Student: This site poses a mixed chemical problem. Acidic and basic side chains sit around a greasy patch of leucines and alanines, on a surface built mostly from helices, so a binder must bury the grease and still pair the charges. The target is a TetR family transcriptional regulator, from a family best known as bacterial DNA-binding repressors.

Target sequence: MAIKEAVRTGGRSARVQESIHRAVRDLLLEHDRSAISVPMIAAQAGVTPSTIYRRWGDLTTLLADAALERLRPEAPMDHGSLRQDLLSWSEMYLDEMSSAPGRALMRDVAASTAGCVGKCAAMVREQLQTIIDRAAERGELAPTADDMIDAIVGPMIYRILYAESPPALDRVQQWVDRCLG

Starting binder, 67 residues: MRRRSREEFVAAAERLLRRLGASRRLARKFLEALRNGDREEVRHYAWYIFAYGPPDPEFFELIREIR

The predicted pose of the binder on its target:
């Protein structure tokens, strides 16, 4: 069955992906990004260019995918309170996404395939869910991850991309306080 | 001509990361890796800056000197 065959190739697919991501990293340490091409990455990784085109479609998507993997999941800081954990996370997220590299990556993720966007969204949800789960263990009642995204992350990304300046920290604090009610 | 100490490399890196607009988190992680002599971790953060940060020949040369 096709499902069984897809499951069998998943392990090799992950090893091939890691090899290609390593090639991207190694090449970028030696070359300007503008000089990097899919054929160069393929040669370095020991795969064909068609393997890369099939999996990512283009260079922009491959680079964004590799960069998202570089942003290794990091447990949100645990301050022992829902408010402090969410505020600390929101400040870290603002710091990262409003930085020059962060804004450039965000644009590439937006231009990439839905898979790359989905990875970015899943990373945020996982971090917020960790904060929620810790709050529950302490007996604190927390909003859902969707409520936090709607109240904090959405407005933050809008201002980072489309406003004259990123939101000030006191505005982020107001969003956190409203979210928590 | 004396080669730079690790402390001098860290100070140069800190200035360049600020100029490149790196996040405070990224800069902290990079500088910690550099202070610890963790070459693989330094490479881990450096390529992201090369991919998505503004071009900077001085930063490129700094990374080459460490390796």
């Amino acid at each position: 069955m096709a499902i069984k065959e897809a499951v069998r190739t998943g392990g090799r697919s992950a090893r091939v992906q890691e090899s290609i991501h390593r090639a991207v990293r190694d090449l970028l340490l030696e070359h300007d990004r503008s000089a990097i091409s899919v054929p160069m990455i393929a040669a370095q990784a020991g795969v064909t260019p068609s393997t890369i085109y099939r999996r990512w479609g283009d260079l922009t998507t491959l680079l964004a995918d590799a960069a998202l993997e570089r942003l290794r999941p990091e447990a949100p800081m645990d301050h022992g309170s829902l408010r402090q954990d969410l505020l600390s996370w929101s400040e870290m997220y603002l710091d990262e996404m409003s930085s020059a590299p962060g804004r450039a990556l965000m644009r590439d993720v937006a231009a990439s395939t839905a898979g790359c966007v989905g990875k970015c969204a899943a990373m945020v949800r996982e971090q917020l869910q960790t904060i929620i789960d810790r709050a529950a263990e302490r007996g604190e009642l927390a909003p859902t991850a969707d409520d936090m995204i709607d109240a904090i992350v959405g407005p933050m990304i809008y201002r980072i991309l489309y406003a004259e300046s990123p939101p000030a920290l006191d505005r982020v604090q107001q969003w956190v306080d409203r979210c928590l009610g | 001509m004396r080669r730079r100490s690790r402390e001098e490399f860290v100070a140069a890196a800190e200035r360049l990361l600020r100029r490149l607009g790196a996040s405070r988190r990224l800069a902290r992680k990079f500088l910690e890796a550099l202070r610890n002599g963790d070459r693989e971790e330094v490479r881990h953060y450096a390529w992201y800056i090369f991919a998505y940060g503004p071009p900077d020949p001085e930063f490129f040369e700094l990374i080459r000197e460490i390796r």

Tutor: No experiment stands behind what follows: the structures and the effects on binding are all computed. In the starting model, the binder's helix 3 covers the grease. Its Trp47 lies against the target's Leu28, Leu29, Ala66 and Ala67, and its Tyr52 reaches Leu63, Pro101 and Asp108. The binder's Gly21, Ser23 and Arg24 line up along the target's Ala100, Asp95 and Glu96. Each mutant is compared with the incumbent, the best design so far, which for now is this start.

Student: The first mutant changes helix 3 twice: glutamate 41 to glutamine and tyrosine 45 to tryptophan. What happens?

Tutor: The pair is predicted to be tolerated, with no real change, so the start remains the incumbent. Residue 41 has no steady target contact before or after. Tyr45 rests on the target's Arg70, while Trp45 rests on Leu71 instead. Probably one aromatic contact simply stands in for another.

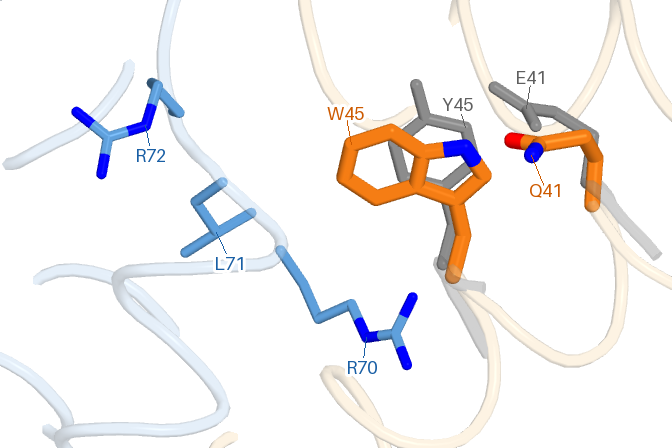
Close-up of tyrosine 45 to tryptophan and glutamate 41 to glutamine, with the old side chains gray, the new ones orange and the target's Arg70, Leu71 and Arg72 blue. Dashes in these pictures mark polar contacts in a single prediction; some don't hold up in repeat predictions, and the text doesn't count them.

Student: Next, arginine 24 to leucine in helix 2, with phenylalanine 50 to tryptophan in helix 3?

Tutor: This mutant is predicted to bind worse, and it is dropped. Arg24 forms a salt bridge with the target's Asp95; Leu24 keeps only the backbone hydrogen bond and some packing there. Phe50 sits on Leu29, whereas Trp50 shifts to Leu28 and Asp32 and bonds to the backbone of Leu28 and His31. The lost charge pair is a likely cause, but the two replacements are not separated.

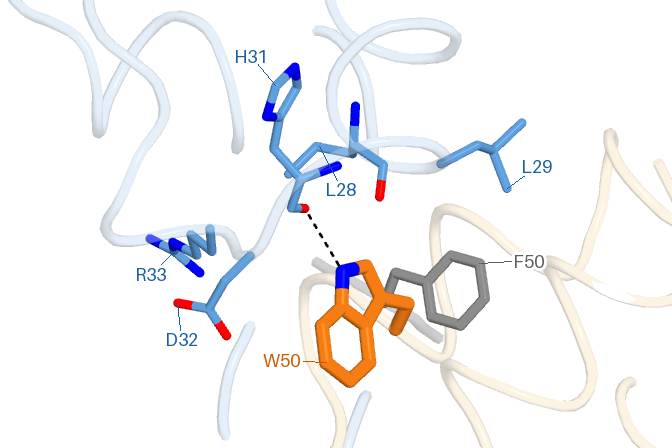
Close-up of phenylalanine 50 to tryptophan, with the target's Leu28, Leu29, His31, Asp32 and Arg33 drawn.

Student: What about arginine 43 to lysine in helix 3 and phenylalanine 60 to histidine in helix 4?

Tutor: Binding is predicted to stay about level, so the incumbent stands. Arg43 pairs with the target's Asp26 and lies on Leu29; Lys43 keeps only the Leu29 contact. Phe60 leans on Glu30, while His60 just grazes Leu29. Neither original contact looks essential, perhaps because both lie toward the edge.

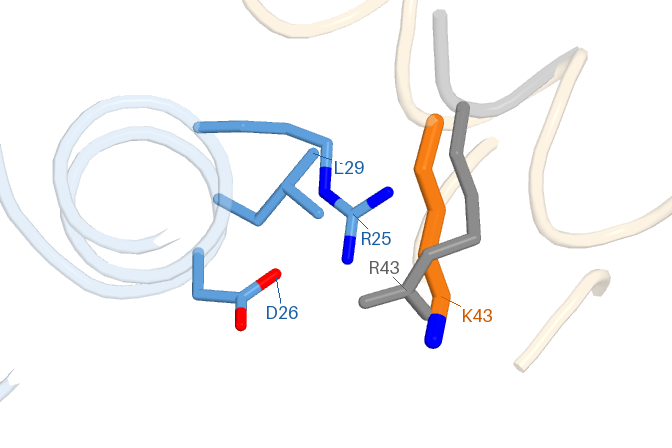
Close-up of arginine 43 to lysine, with the target's Arg25, Asp26 and Leu29 drawn.

Student: Then two in helix 3: histidine 44 to aspartate and phenylalanine 50 to leucine?

Tutor: Together they are predicted to be advantageous, and this mutant becomes the incumbent. His44 only packs against the target's Arg70; Asp44 forms salt bridges with both Arg25 and Arg70. Leu50 keeps Phe50's contact with Leu29. An acid between two arginines is a plausible source of the gain, though the leucine may contribute.

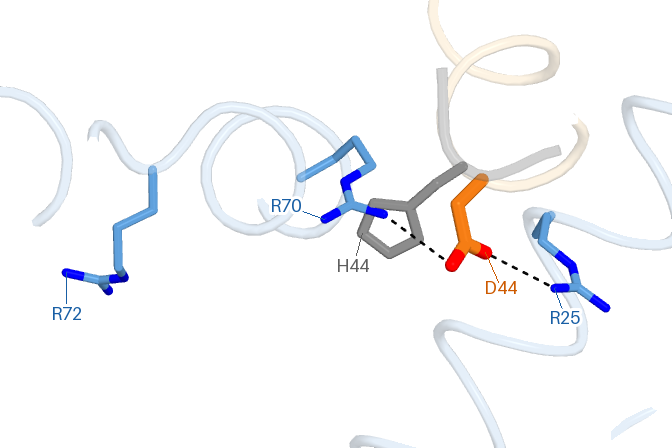
Close-up of histidine 44 to aspartate, with the target's Arg25, Arg70 and Arg72 drawn.

Student: On that new incumbent, serine 23 to alanine in the loop before helix 2, plus glutamate 40 to arginine and arginine 43 to glycine in helix 3?

Tutor: The trio is predicted to be tolerated, and nothing is carried forward. Ala23 still packs on the target's Asp95 and Glu96 but loses Ser23's hydrogen bond to Glu96. Glu40's salt bridge with the target's Arg25 gives way to a backbone hydrogen bond from Arg40. Gly43 drops the Asp26 salt bridge and most of the Leu29 contact. Meanwhile the binder's own Arg25 gains a salt bridge with Glu74, which may offset some of the losses.

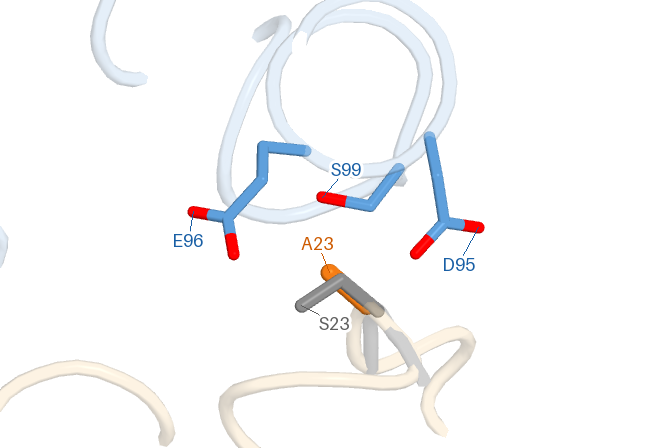
Close-up of serine 23 to alanine, with the target's Asp95, Glu96 and Ser99 drawn.

Student: Now leucine 50 to valine and tyrosine 52 to leucine, both in helix 3?

Tutor: That is predicted to be severely damaging, so the incumbent is kept. Val50 moves from the target's Leu29 to Leu28. Tyr52 packs on Leu63, Ala67, Pro101, Ala104, Leu105 and Asp108, and hydrogen-bonds to Asp108 and the backbone of Ala64. Leu52 keeps only Pro101, Ala104 and Leu105. Leucine cannot replace the hydroxyl's bonds, which probably matters, though Val50 may share the blame.

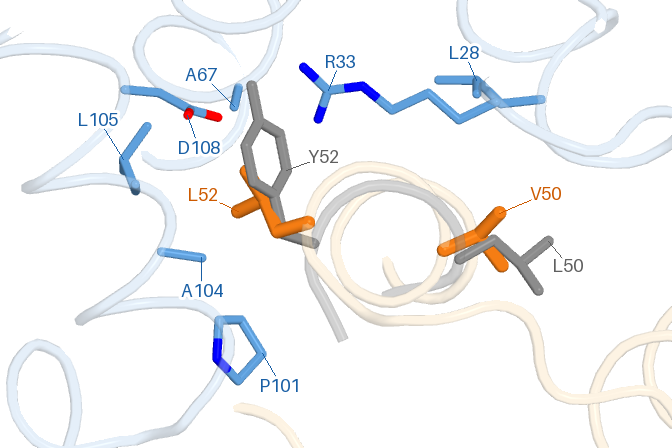
Close-up of tyrosine 52 to leucine and leucine 50 to valine, with the target's Leu28, Arg33, Ala67, Pro101, Ala104, Leu105 and Asp108 drawn.

Student: And lysine 29 to arginine in helix 2, with arginine 43 to tyrosine in helix 3?

Tutor: No clear change is predicted, and the incumbent stays. Arg29 preserves Lys29's salt bridge with the target's Glu74, as a like-charged side chain can. Tyr43 gives up the Asp26 salt bridge but packs on the target's Arg25 and Leu29.

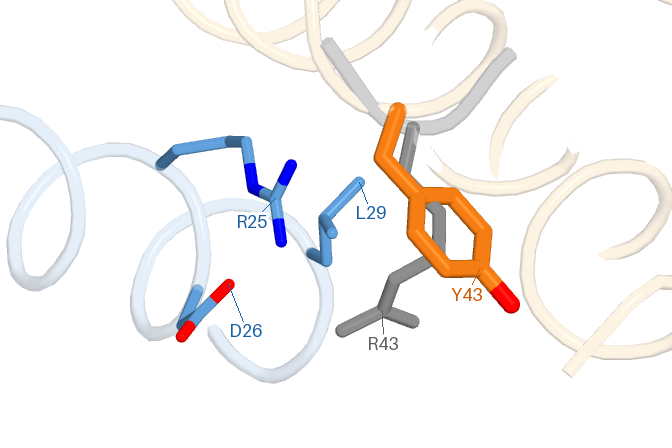
Close-up of arginine 43 to tyrosine, with the target's Arg25, Asp26 and Leu29 drawn.

Student: Serine 23 to asparagine in the loop, and tyrosine 52 to aspartate in helix 3?

Tutor: The mutant is predicted to bind far worse, and it is rejected. The model no longer places the binder reliably, so there are no new contacts to interpret. What is at stake is Ser23's bond to the target's Glu96 and Tyr52's broad contact around Pro101 and Asp108. An acid at 52 would bring negative charge toward Asp108, a reasonable suspect, but Asn23 cannot be cleared.

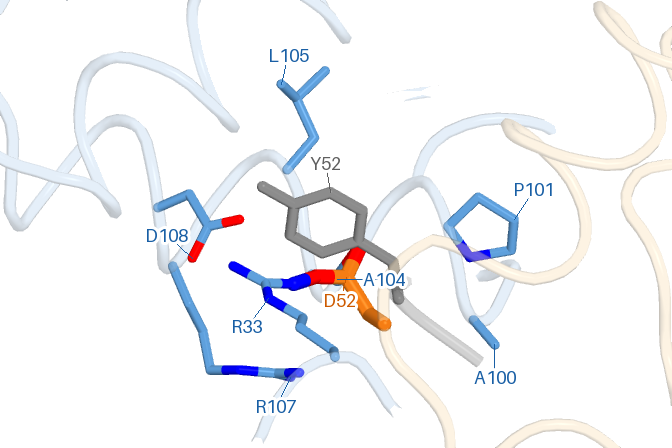
Close-up of tyrosine 52 to aspartate, with the target's Arg33, Ala100, Pro101, Ala104, Leu105, Arg107 and Asp108 drawn.

Student: Leucine 50 to methionine in helix 3, with isoleucine 63 to alanine in helix 4?

Tutor: These are predicted to be tolerated, without improving on the incumbent. Met50 packs on the target's Leu28 where Leu50 uses Leu29, so one greasy contact replaces another. Residue 63 only brushes Leu29 in either form, which may be why trimming it costs little.

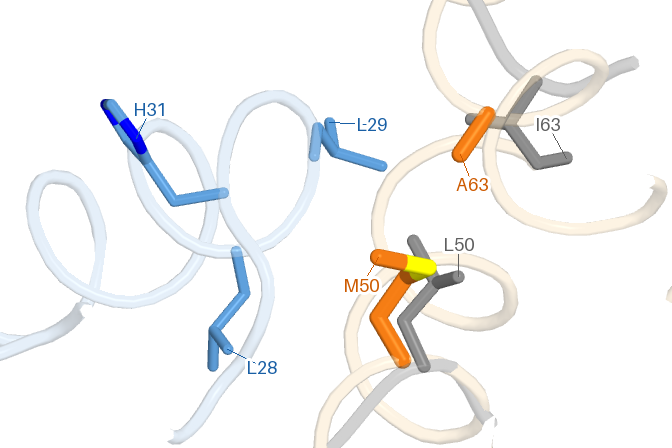
Close-up of leucine 50 to methionine and isoleucine 63 to alanine, with the target's Leu28, Leu29 and His31 drawn.

Student: Two tyrosines next: alanine 51 to tyrosine in helix 3 and glycine 53 to tyrosine in the loop after it?

Tutor: They are predicted to diminish binding sharply, and the incumbent holds. Locally, contact increases. Ala51 touches the target's Leu28 and Tyr51 adds Arg33 and Leu63; Gly53 grazes Pro101, while Tyr53 packs on it and adds a backbone bond to Arg33. Elsewhere, Gly21 loses its backbone pairing with Ala100, the binder's Arg25 loses its backbone bond to Asp95, and Trp47 leaves Arg70. The added bulk probably disturbs the fit, though which tyrosine does so is unresolved.

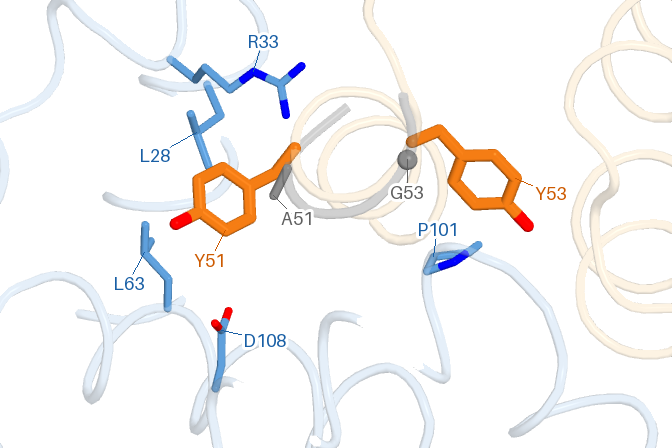
Close-up of alanine 51 to tyrosine and glycine 53 to tyrosine, with the target's Leu28, Arg33, Leu63, Pro101 and Asp108 drawn.

Student: Tyrosine 52 to glutamate in helix 3, with arginine 67 to lysine at the C-terminal end?

Tutor: This one too is predicted to bind far worse, and is discarded. Lys67 keeps Arg67's salt bridge with the target's Glu30. Glu52 retains only Pro101 and Leu105 from Tyr52's contacts, loses both hydrogen bonds and sits near the like-charged Asp108. That repulsion and the lost aromatic surface make position 52 the likelier culprit.

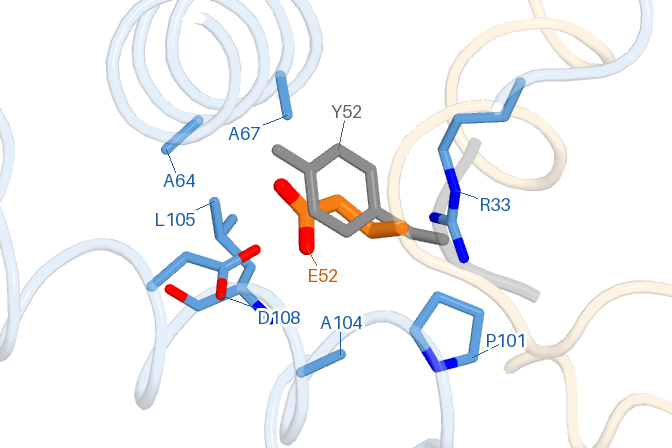
Close-up of tyrosine 52 to glutamate, with the target's Arg33, Ala64, Ala67, Pro101, Ala104, Leu105 and Asp108 drawn.

Student: Leucine 20 to isoleucine in helix 1, leucine 26 to aspartate in helix 2 and phenylalanine 60 to histidine in helix 4?

Tutor: The trio is predicted to boost binding, and it becomes the incumbent. Residue 20 grazes the target's Ala100 either way, and Ile20 no longer touches Pro101. Leu26 only skims Glu96; Asp26 forms a salt bridge with Arg70, despite lying near the like-charged Glu96. Phe60 packs on Glu30, while His60 merely skims His31 and Asp32. Asp44 and Glu40 lose their salt bridges with the target's Arg25. The new charge pair may explain the gain, but the three are not tested apart.

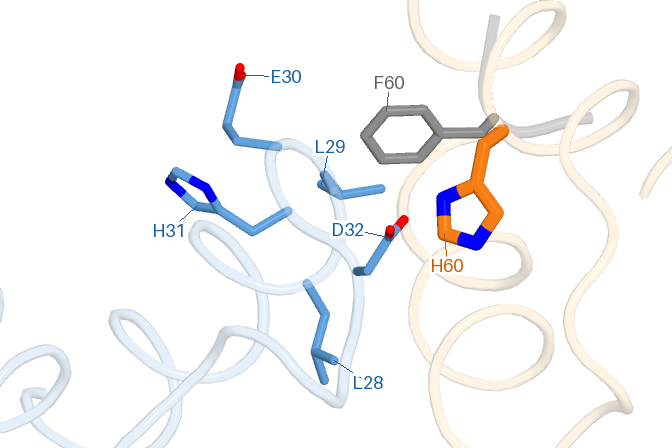
Close-up of phenylalanine 60 to histidine, with the target's Leu28, Leu29, Glu30, His31 and Asp32 drawn.

Student: From there, glutamate 41 to arginine in helix 3 and isoleucine 63 to valine in helix 4?

Tutor: Little change is predicted, and the incumbent remains. Residue 41 still finds no steady partner, and Val63 grazes the target's Leu29 just as Ile63 does. Tyr45 loses its packing on Arg70, apparently at little cost.

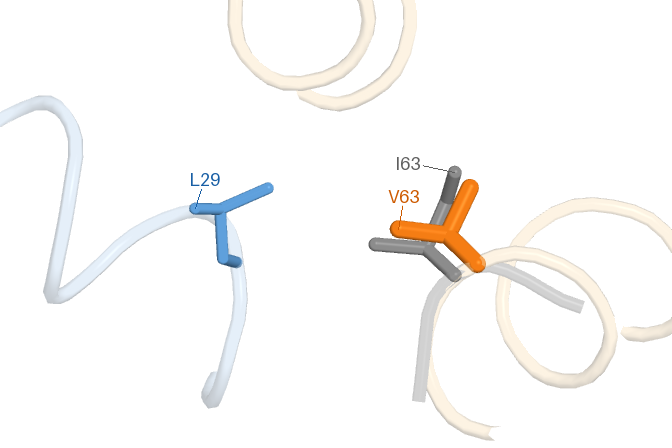
Close-up of isoleucine 63 to valine, with the target's Leu29 drawn.

Student: Glycine 21 to asparagine in the loop after helix 1, aspartate 44 to tryptophan in helix 3 and glycine 53 to phenylalanine in the loop after helix 3?

Tutor: The set is predicted to be strongly damaging, and the incumbent survives. Asn21 loses Gly21's backbone pairing with the target's Ala100 and only grazes its surroundings. Asp44 lightly touches Arg70; Trp44 packs on His21, Arg25 and Arg70. Phe53 trades a light touch on Pro101 for packing on Ala100. Ser23 also loses its bond to Glu96. Bulkier side chains may spoil the close approach of the loops, but no single replacement can be blamed.

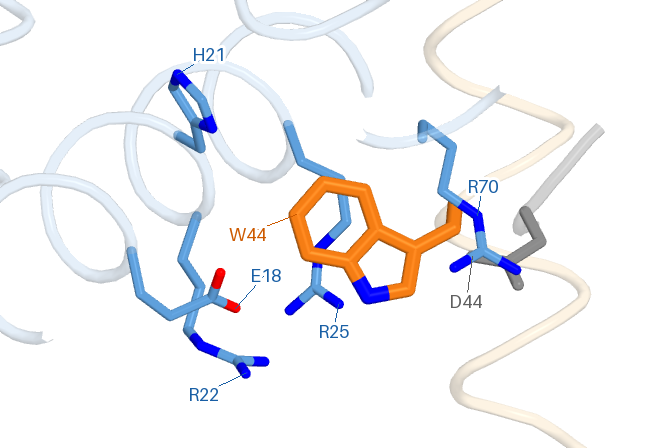
Close-up of aspartate 44 to tryptophan, with the target's Glu18, His21, Arg22, Arg25 and Arg70 drawn.

Student: Tyrosine 48 to leucine in helix 3, and proline 54 to isoleucine in the loop that follows?

Tutor: Binding is predicted to fall heavily, so the incumbent is unchanged. Tyr48 packs on the target's Ala67, Arg70, Pro101 and Leu105. Leu48 keeps Ala67 and Arg70, adds Leu71, and loses Pro101 and Leu105. Ile54 packs on Ala100, which Pro54 only grazes. The smaller, non-aromatic side chain at 48 probably spans less of the surface, though Ile54 may also contribute.

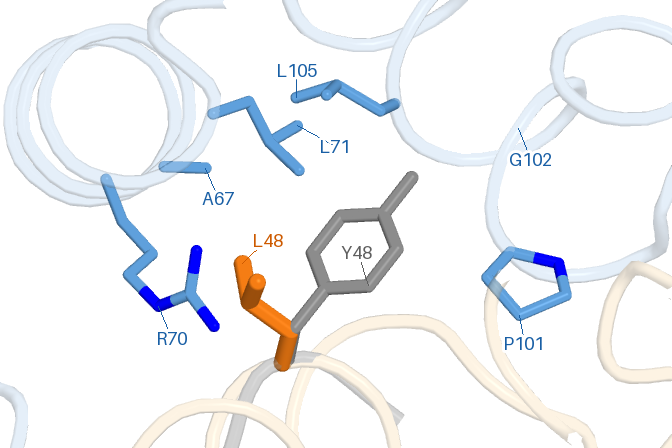
Close-up of tyrosine 48 to leucine, with the target's Ala67, Arg70, Leu71, Pro101, Gly102 and Leu105 drawn.

Student: So which design finishes as the best?

Tutor: The incumbent carrying isoleucine 20, aspartate 26, aspartate 44, leucine 50 and histidine 60. It is predicted to bind far better than the start, and its interface is modelled with confidence.

Final binder: MRRRSREEFVAAAERLLRRIGASRRDARKFLEALRNGDREEVRDYAWYILAYGPPDPEFHELIREIR

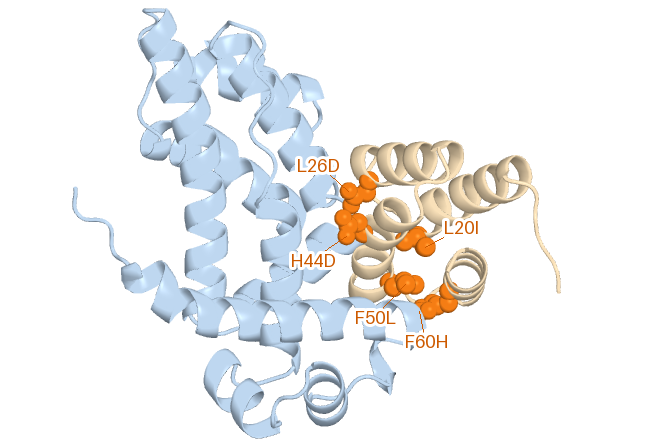
The whole final complex, with the target pale blue, the binder pale orange and the side chains that differ from the start shown as orange spheres.

Student: What does this target want from a binder, then?

Tutor: The predictions favor an aromatic core on helix 3. Tyr52 is the clearest case: leucine, aspartate and glutamate there all come with heavy predicted losses, though always beside a second replacement. Tyr48 also looks important, on the evidence of one paired mutant. Trp47 covers much of the greasy patch, but it is never varied. Position 50 suits a mid-sized greasy side chain: leucine sits in the best design and methionine is tolerated, while tryptophan and valine appear only in losing pairs.

Around that core, the predictions favor matched charge. Acids at 26 and 44 can face the target's arginines, and keeping Arg24 opposite Asp95 seems prudent. Small residues at 21, 51 and 53 look worth keeping, since the mutants that enlarge them lose backbone contacts and are predicted to bind far worse. Positions 41, 43 and 63 are more forgiving. What to avoid is an acid near Asp108, or extra bulk where the loops run close to the target: more local contact does not guarantee better predicted binding.